Biochemist: How does an antibody grip helices that mix greasy side chains with acids and arginines? That is the problem at this site on a plasmid stabilization protein from unclassified Betaproteobacteria.

The target: MPRSAGQKRLEWARAARDAFDASIDFIAREDPFTARLVVERVENALTEIQAHPKIGRPAGARGRRAFSIPNTGHIINYRETKSTIRILRWYRSKQNVPR

The starting Fv: VH: EVQLVESGGGLVKPGGSLKLSCAASGFTGFLDFMSWVRQSPEKRLEWVATILIGIDYTYYPDSVKGRFTISRDNAKNTLYLQMSSLRSDDTAIYYCTRETIGNEPKYYWGQGTILTVSS VL: DIVVTQSPKFMSTSAGDRVSITCKARQDVRSSINWYQQKPGQSPKLLIYRASSRQTGVPDRFTGSGSGTDFTLTISSVQSEDVADYFCQQQSVTYQTFGAGTKLELK

A model of the two together, with the target as the first chain:
């Protein structure tokens, strides 16, 4: 059950879904336990975003926000619409490079 | 109230096909693992399929890969296991499971549905 | 896949005794071991997740410990309702494997 009234559905853009799958597959080839931990941290992050759509930092035009997933080096780029929260991009941050 | 209810089990001849269903109620998850786990007559537990809800990424052990397909209908909140090329050693109780992931994960198992593969 | 070996297969004990069941993985699985209890005619019930975390509603007498390859479920004072089969489970994103089980009986 949803915990609060008016929680929006999460939707994945294809590019974000594909990037997430690729990251998990890459990690799992060497360490499927770390890959599972990453999935768990992503699940936590999506739950936070669903409950608090404005938790991410503003990142670009049209209400786009970025949320850095703790201890993974991964960033979720998303946007809130009237009925959904749409996960737009999934990528890894790099040390000392623009995001 | 969270509930997982399996259905669709029965008696099937070797080489046959069958589709199991798991109705989920009282619970909705976005990026949870849902799995099928079977228990043989000898009480051995064996994982046979997982789907990561939300992105529909699926995983199978080699013993069933190519024969079993896990899928879901999000609108009906229902999980499926399509089985083909069934063998006698697929005879088992099939459980649907769901794991929520986060700060305090919850693990749910259904009551199971029985598949018997016999001539 | 990651084989887990559970021992003993059978355990006969007296009420009030302390018992331990072991689960050994063939390789480092971190703390990714769950423990289940299964009574006749019922589905498995989770007791312990992530090696040592007790599921809500599970009595304090059930304790999980270990990391890496060696894991233990301990029941500090066995009760009659603890008569059951016990299973350990290793899980990762790509595989789950279960131990062969331990049957706990009272004398």
């Amino acid at each position: 059950m949803p915990r609060s009234a008016g929680q929006k559905r999460l939707e994945w853009a294809r590019a974000a879904r594909d990037a997430f799958d690729a990251s998990i597959d890459f990690i799992a080839r060497e360490d499927p336990f770390t890959a599972r931990l990453v999935v768990e941290r992503v699940e936590n992050a999506l739950t936070e975003i669903q409950a608090h759509p404005k938790i991410g930092r503003p990142a670009g035009a049209r209400g786009r926000r970025a949320f850095s997933i703790p201890n993974t080096g991964h960033i979720i780029n998303y946007r809130e619409t009237k009925s959904t929260i749409r996960i737009l991009r999934w990528y890894r941050s790099k040390q000392n490079v623009p995001r | 109230e969270v509930q997982l209810v399996e259905s669709g089990g029965g008696l099937v001849k070797p080489g046959g096909s069958l589709k199991l269903s798991c109705a989920a109620s009282g619970f909705t998850g976005f990026l949870d693992f849902m799995s099928w786990v079977r228990q043989s007559p000898e009480k051995r537990l064996e994982w046979v399929a997982t789907i990561l809800i939300g992105i529909d990424y699926t995983y199978y052990p080699d013993s069933v890969k190519g024969r079993f397909t896990i899928s879901r209908d999000n609108a009906k909140n229902t999980l499926y296991l399509q089985m083909s090329s069934l063998r006698s050693d697929d005879t088992a109780i099939y459980y649907c499971t769901r794991e929520t992931i986060g700060n305090e994960p919850k693990y749910y198992w259904g009551q199971g549905t029985i598949l018997t593969v016999s001539s | 896949d990651i084989v887990v070996t559970q021992s003993p297969k059978f355990m006969s004990t007296s009420a009030g005794d302390r018992v331990s069941i072991t689960c050994k993985a063939r390789q480092d699985v971190r703390s990714s071991i769950n423990w289940y209890q299964q009574k006749p005619g019922q589905s498995p019930k989770l007791l312990i997740y992530r090696a040592s975390s007790r599921q809500t509603g599970v009595p304090d007498r059930f304790t999980g410990s270990g990391s890496g390859t060696d894991f233990t479920l301990t029941i500090s004072s066995v009760q009659s309702e603890d008569v059951a089969d016990y299973f350990c489970q290793q899980q990762s994103v790509t595989y789950q494997t279960f131990g062969a089980g331990t049957k706990l009986e009272l004398k």

Structural biologist: Every structure and effect on binding here is computed, not measured. Antibody residues are marked HC (heavy chain) or LC (light chain), numbered sequentially along each; unmarked residues are the target's. Each step is compared with the reference, the best design so far.

Biochemist: Take HC L31V. The CDR-H1 leucine rests against Phe20, Val42, Glu43 and Leu46.

Structural biologist: The modelled interaction gets much weaker, with no reliable pose. Valine is probably too short for that largely hydrophobic patch.

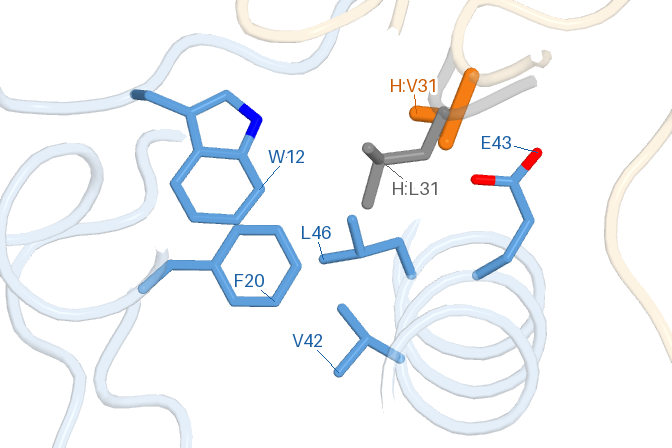
HC L31V on the reference pose near Phe20, Val42 and Leu46, with old side chains gray, new ones orange and target residues blue. Here and below, any dashes link polar atoms that lie close in one sampled model; the discussion ignores those that don't recur across predictions.

Biochemist: What about LC Q91W and S92W, in CDR-L3? Both old residues contact Arg36, and the serine also meets Pro32 and Phe33.

Structural biologist: Again the modelled interaction is far weaker and the pose uncertain. The bulky indoles may not fit, though either could be responsible.

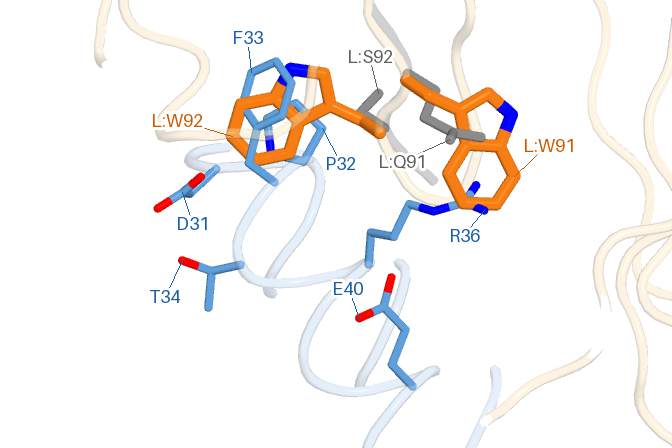
LC Q91W and S92W on the reference pose near Pro32, Phe33 and Arg36.

Biochemist: And HC Y59R, where the CDR-H2 tyrosine only grazes Ile24?

Structural biologist: The modelled interaction strengthens, making this the reference. Arginine forms a salt bridge with Asp25, and HC Tyr57 gains Ile24. Reaching that carboxylate probably helps.

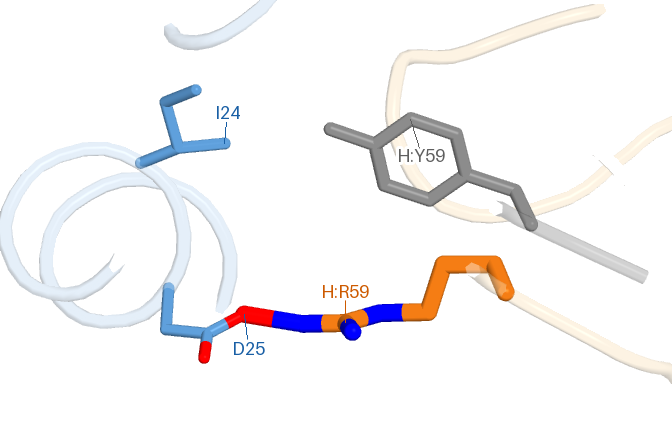
HC Y59R with Ile24 and Asp25.

Biochemist: HC F30T comes with Y57A. The phenylalanine covers Leu10, Glu43, Leu46, Thr47 and Gln50; the tyrosine, Asp21 and Ile24.

Structural biologist: The modelled interaction hardly changes, so the reference stays. Threonine keeps Leu10 and adds a hydrogen bond to Glu43, while HC Arg59 pairs with Asp21. Polar gains may offset the lost packing.

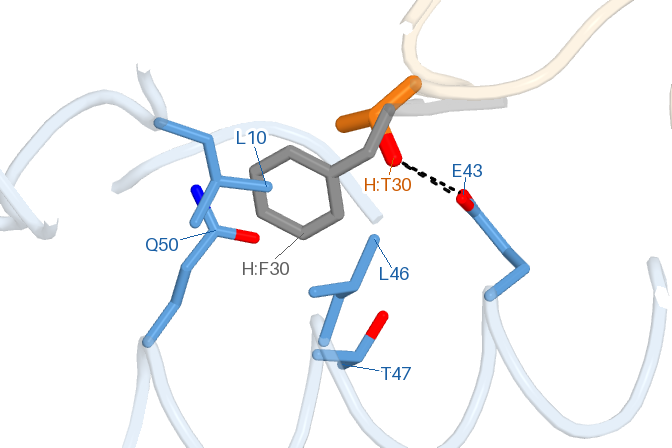
HC F30T with Leu10, Glu43 and Leu46.

Biochemist: LC Y95F removes a hydroxyl from a residue with no lasting target contact.

Structural biologist: That leaves the modelled interaction about level, and it isn't kept. Phenylalanine makes no lasting contact either.

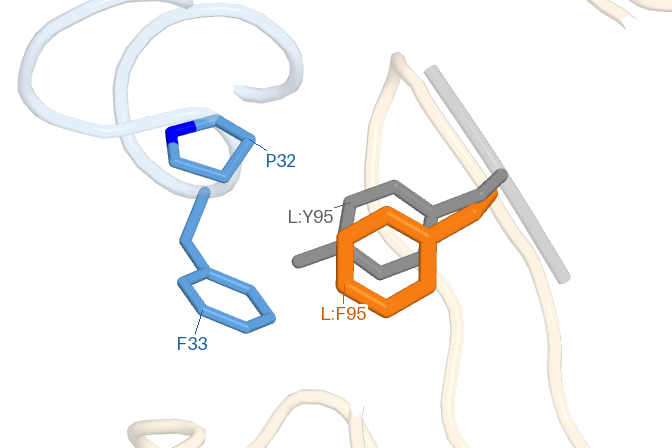
LC Y95F with Pro32 and Phe33.

Biochemist: In CDR-H3, HC I101P and G102P? The isoleucine lies on Val39, Glu40 and Glu43; the glycine skims Glu40 and Asn44.

Structural biologist: The modelled interaction weakens. HC Pro102 meets Glu40, but HC Pro101 only brushes Glu43, and HC Leu31 loses Phe20 and Leu46. A stiffened loop may shift the whole heavy chain.

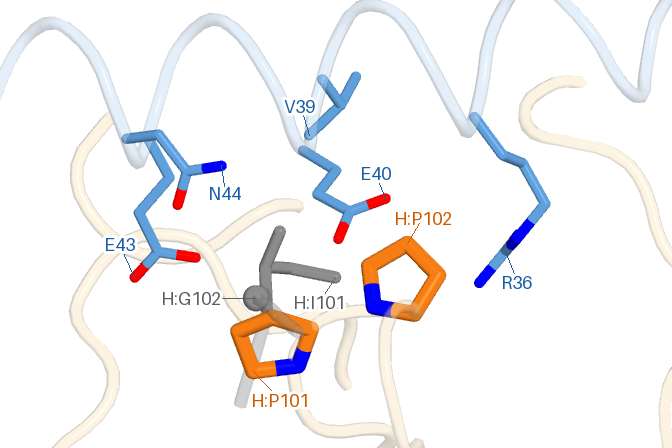
HC I101P and G102P with Val39, Glu40 and Glu43.

Biochemist: Now HC I55S, replacing an isoleucine against Trp12, Arg17 and Phe20, together with HC I101M.

Structural biologist: The pair gives a stronger modelled interaction and joins the reference. Serine hydrogen-bonds to Asp21, as does the HC Asp56 backbone, and HC Leu52 reaches Phe20. Methionine keeps its predecessor's partners. CDR-H2 may sit better, but neither mutation can be credited alone.

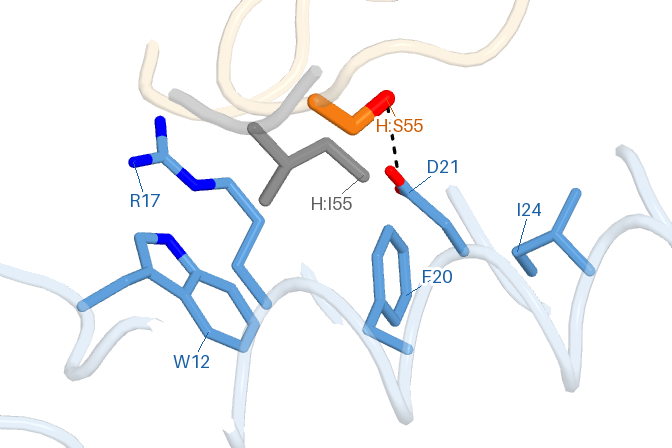
HC I55S with Arg17, Phe20 and Asp21.

Biochemist: HC E99P and LC R30Y? The glutamate pairs with Arg36, though close to Glu40; the arginine pairs with Asp31 and leans on Phe33.

Structural biologist: The modelled interaction becomes much weaker, without a trustworthy pose. Losing those salt bridges is a plausible cause, as is proline distorting CDR-H3.

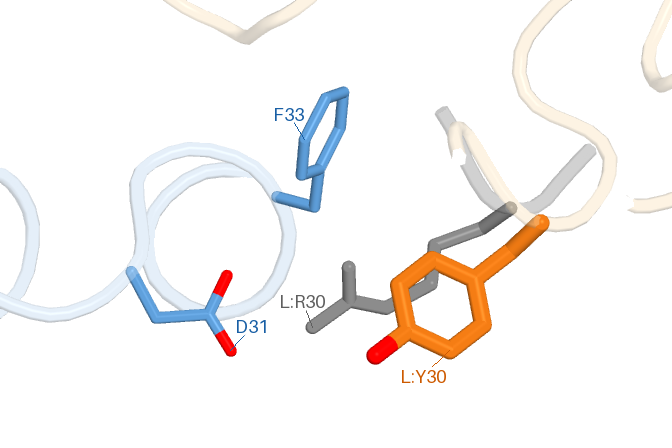
LC R30Y on the reference pose near Asp31 and Phe33.

Biochemist: Consider HC L31S with M101I. The leucine sits on Phe20, Val42 and Leu46, the methionine on Val39, Glu40 and Glu43.

Structural biologist: A far weaker modelled interaction results, and no dependable pose. Earlier references tolerate HC Ile101, so I suspect the serine, which like valine shortens position 31.

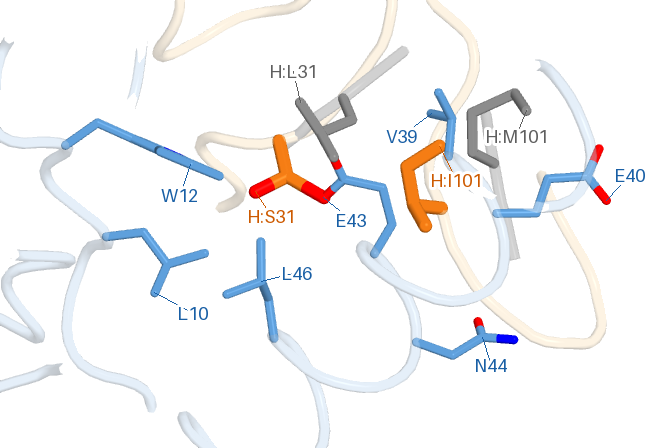
HC L31S and M101I with Val39, Glu43 and Leu46.

Biochemist: What if HC R59Y removes the Asp25 salt bridge while LC S92N replaces the serine on Pro32 and Phe33?

Structural biologist: The modelled interaction gets weaker. Tyrosine just skims Ala28 and Arg29, and asparagine Asp31 and Phe33. Leaving Asp25 unpartnered may contribute.

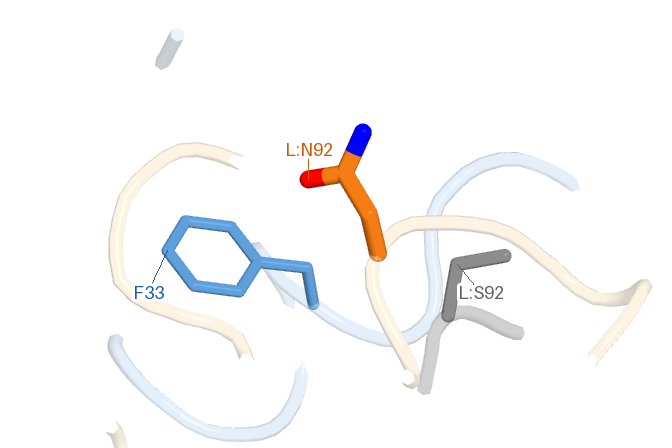
LC S92N near Phe33, with the old binder laid onto the new pose.

Biochemist: HC F30L and L52N? The phenylalanine contacts Leu10, Glu43, Leu46 and Gln50; the leucine spans Phe20 and Val39.

Structural biologist: Here the modelled interaction weakens sharply, leaving no convincing pose. Position 30 accepts threonine in another pairing, so a polar amide between hydrophobic residues at 52 is the likelier cause.

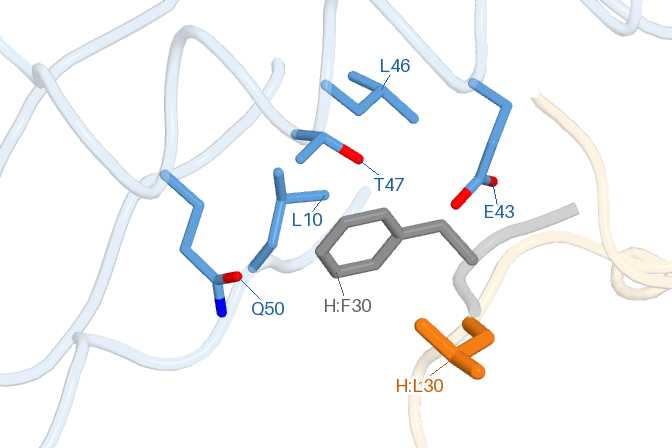
HC F30L on the reference pose near Leu10, Leu46 and Gln50.

Biochemist: Then HC Y57L with LC V93F. The tyrosine touches Ile24 and Asp25; the valine, Ala28, Pro32, Ala35 and Arg36.

Structural biologist: The modelled interaction gets stronger, and both enter the reference. Leucine keeps Ile24, which phenylalanine now reaches too, alongside Ala28, Pro32 and Ala35, with its backbone hydrogen-bonding to Arg36. The ring may fill this nonpolar surface better, though its effect isn't isolated.

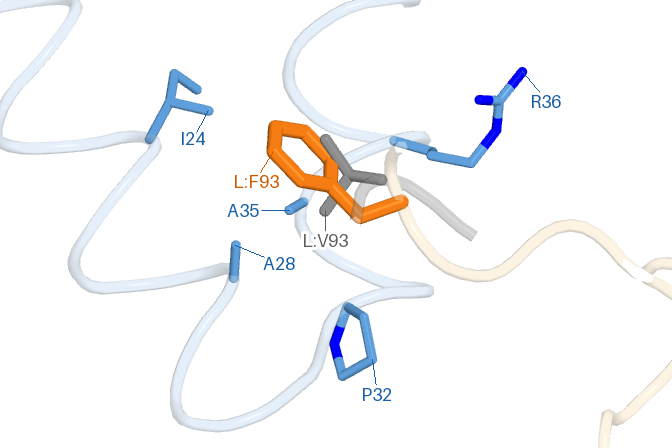
LC V93F with Ile24, Ala28, Pro32 and Ala35.

Biochemist: How about HC N103L with LC S92N? The asparagine hydrogen-bonds to Asn44, and the serine now only brushes Pro32 and Phe33.

Structural biologist: Little changes in the modelled interaction, so neither is kept. Leucine grazes Asn44, and LC Asn92 rests on Pro32. The lost hydrogen bonds seem dispensable, or are compensated.

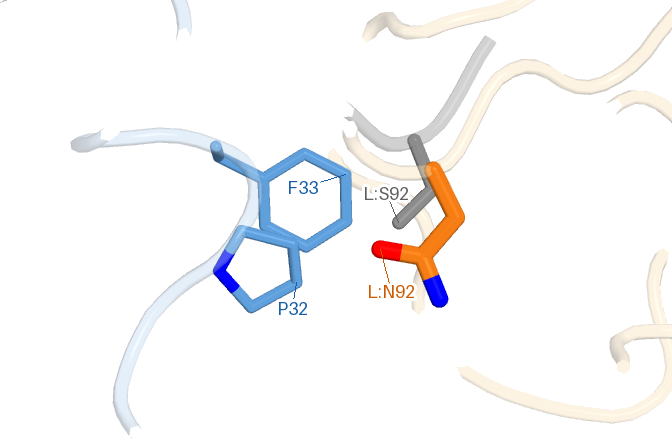
LC S92N with Pro32 and Phe33.

Biochemist: And HC R59Y alone, replacing Asp25's salt-bridge partner?

Structural biologist: The modelled interaction holds about steady, and arginine stays. This time tyrosine hydrogen-bonds to Asp25, unlike in the earlier backgrounds. Engaging that acid may matter more than carrying a charge.

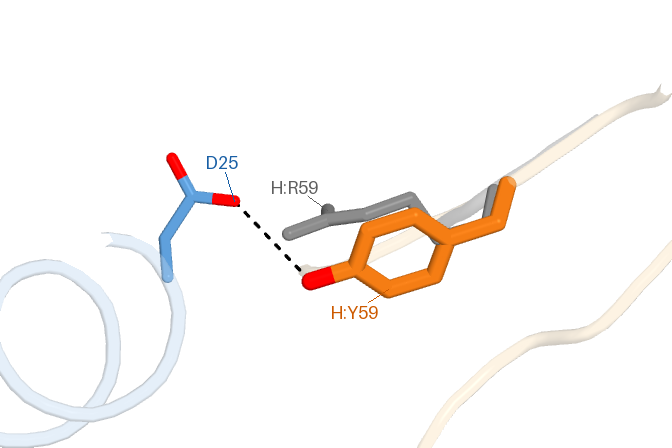
HC R59Y with Asp25.

Biochemist: HC S55K? The serine touches Phe20 and hydrogen-bonds to Asp21.

Structural biologist: That weakens the modelled interaction. Lysine lies against both without forming a salt bridge, HC Asp56 loses its backbone bond to Asp21, and HC Leu57 leaves Ile24. A longer side chain probably displaces the loop.

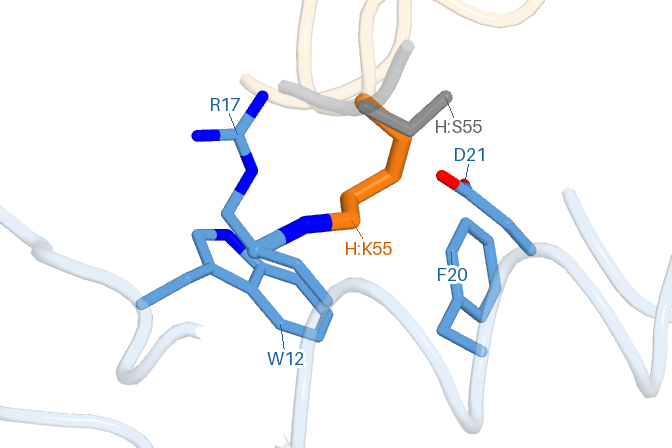
HC S55K with Phe20 and Asp21.

Biochemist: What of HC F30D and Y107R? The phenylalanine still covers Leu10, Glu43, Leu46 and Gln50, while the tyrosine skims Arg36.

Structural biologist: The modelled interaction comes out weaker. Aspartate retains only Leu10, and arginine finds no stable partner. Each brings a charge near a like one, Glu43 or Arg36, which may explain it.

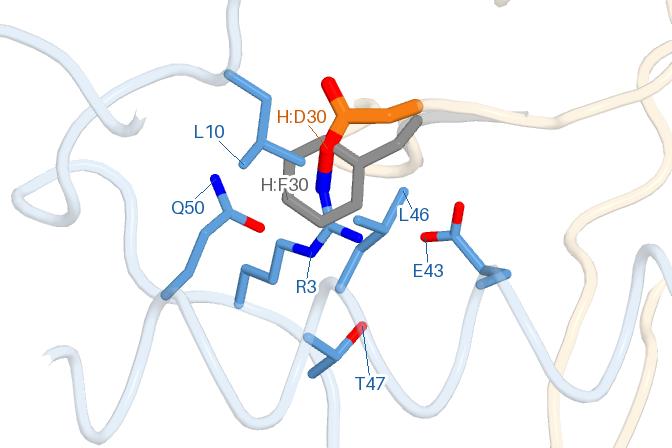
HC F30D with Leu10, Glu43 and Leu46.

Biochemist: So which design is best overall?

Structural biologist: The reference carrying HC I55S, Y57L, Y59R and I101M with LC V93F. Its modelled interaction is far stronger than the start's, and its predicted interface is confident.

Its sequence: VH: EVQLVESGGGLVKPGGSLKLSCAASGFTGFLDFMSWVRQSPEKRLEWVATILIGSDLTRYPDSVKGRFTISRDNAKNTLYLQMSSLRSDDTAIYYCTRETMGNEPKYYWGQGTILTVSS VL: DIVVTQSPKFMSTSAGDRVSITCKARQDVRSSINWYQQKPGQSPKLLIYRASSRQTGVPDRFTGSGSGTDFTLTISSVQSEDVADYFCQQQSFTYQTFGAGTKLELK

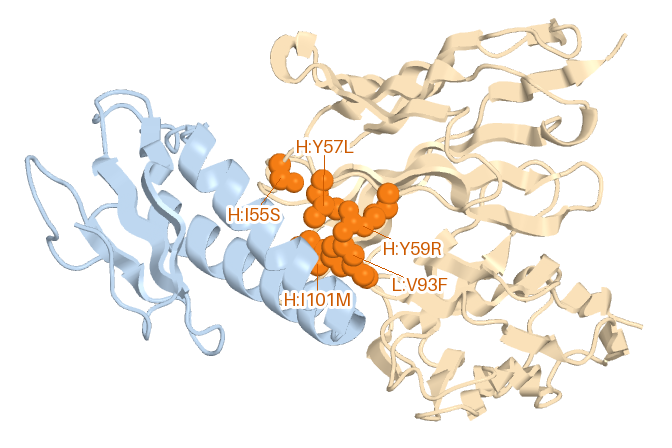
The whole final complex, target pale blue and binder pale orange, with side chains differing from the start as orange spheres.

Biochemist: What does this target want from a binder?

Structural biologist: The predictions favor hydrophobic packing flanked by matched polar partners. Leucine at HC 31 covers Phe20, Val42 and Leu46, and leucine at HC 52 spans Phe20 and Val39. HC Met101 lies across Val39, Glu40 and Glu43, while LC Phe93 and HC Leu57 meet at Ile24. Asp21 suits a small hydrogen-bond donor at HC 55, and Asp25 a donor that reaches it from HC 59. HC Glu99, LC Arg30 and LC Arg50 pair with Arg36, Asp31 and Glu40, respectively.

The predictions disfavor shortening HC 31 and placing lysine at HC 55. On the less certain evidence of paired mutations, they also disfavor prolines in CDR-H3, tryptophans at LC 91 and 92, a polar HC 52 and an acidic HC 30.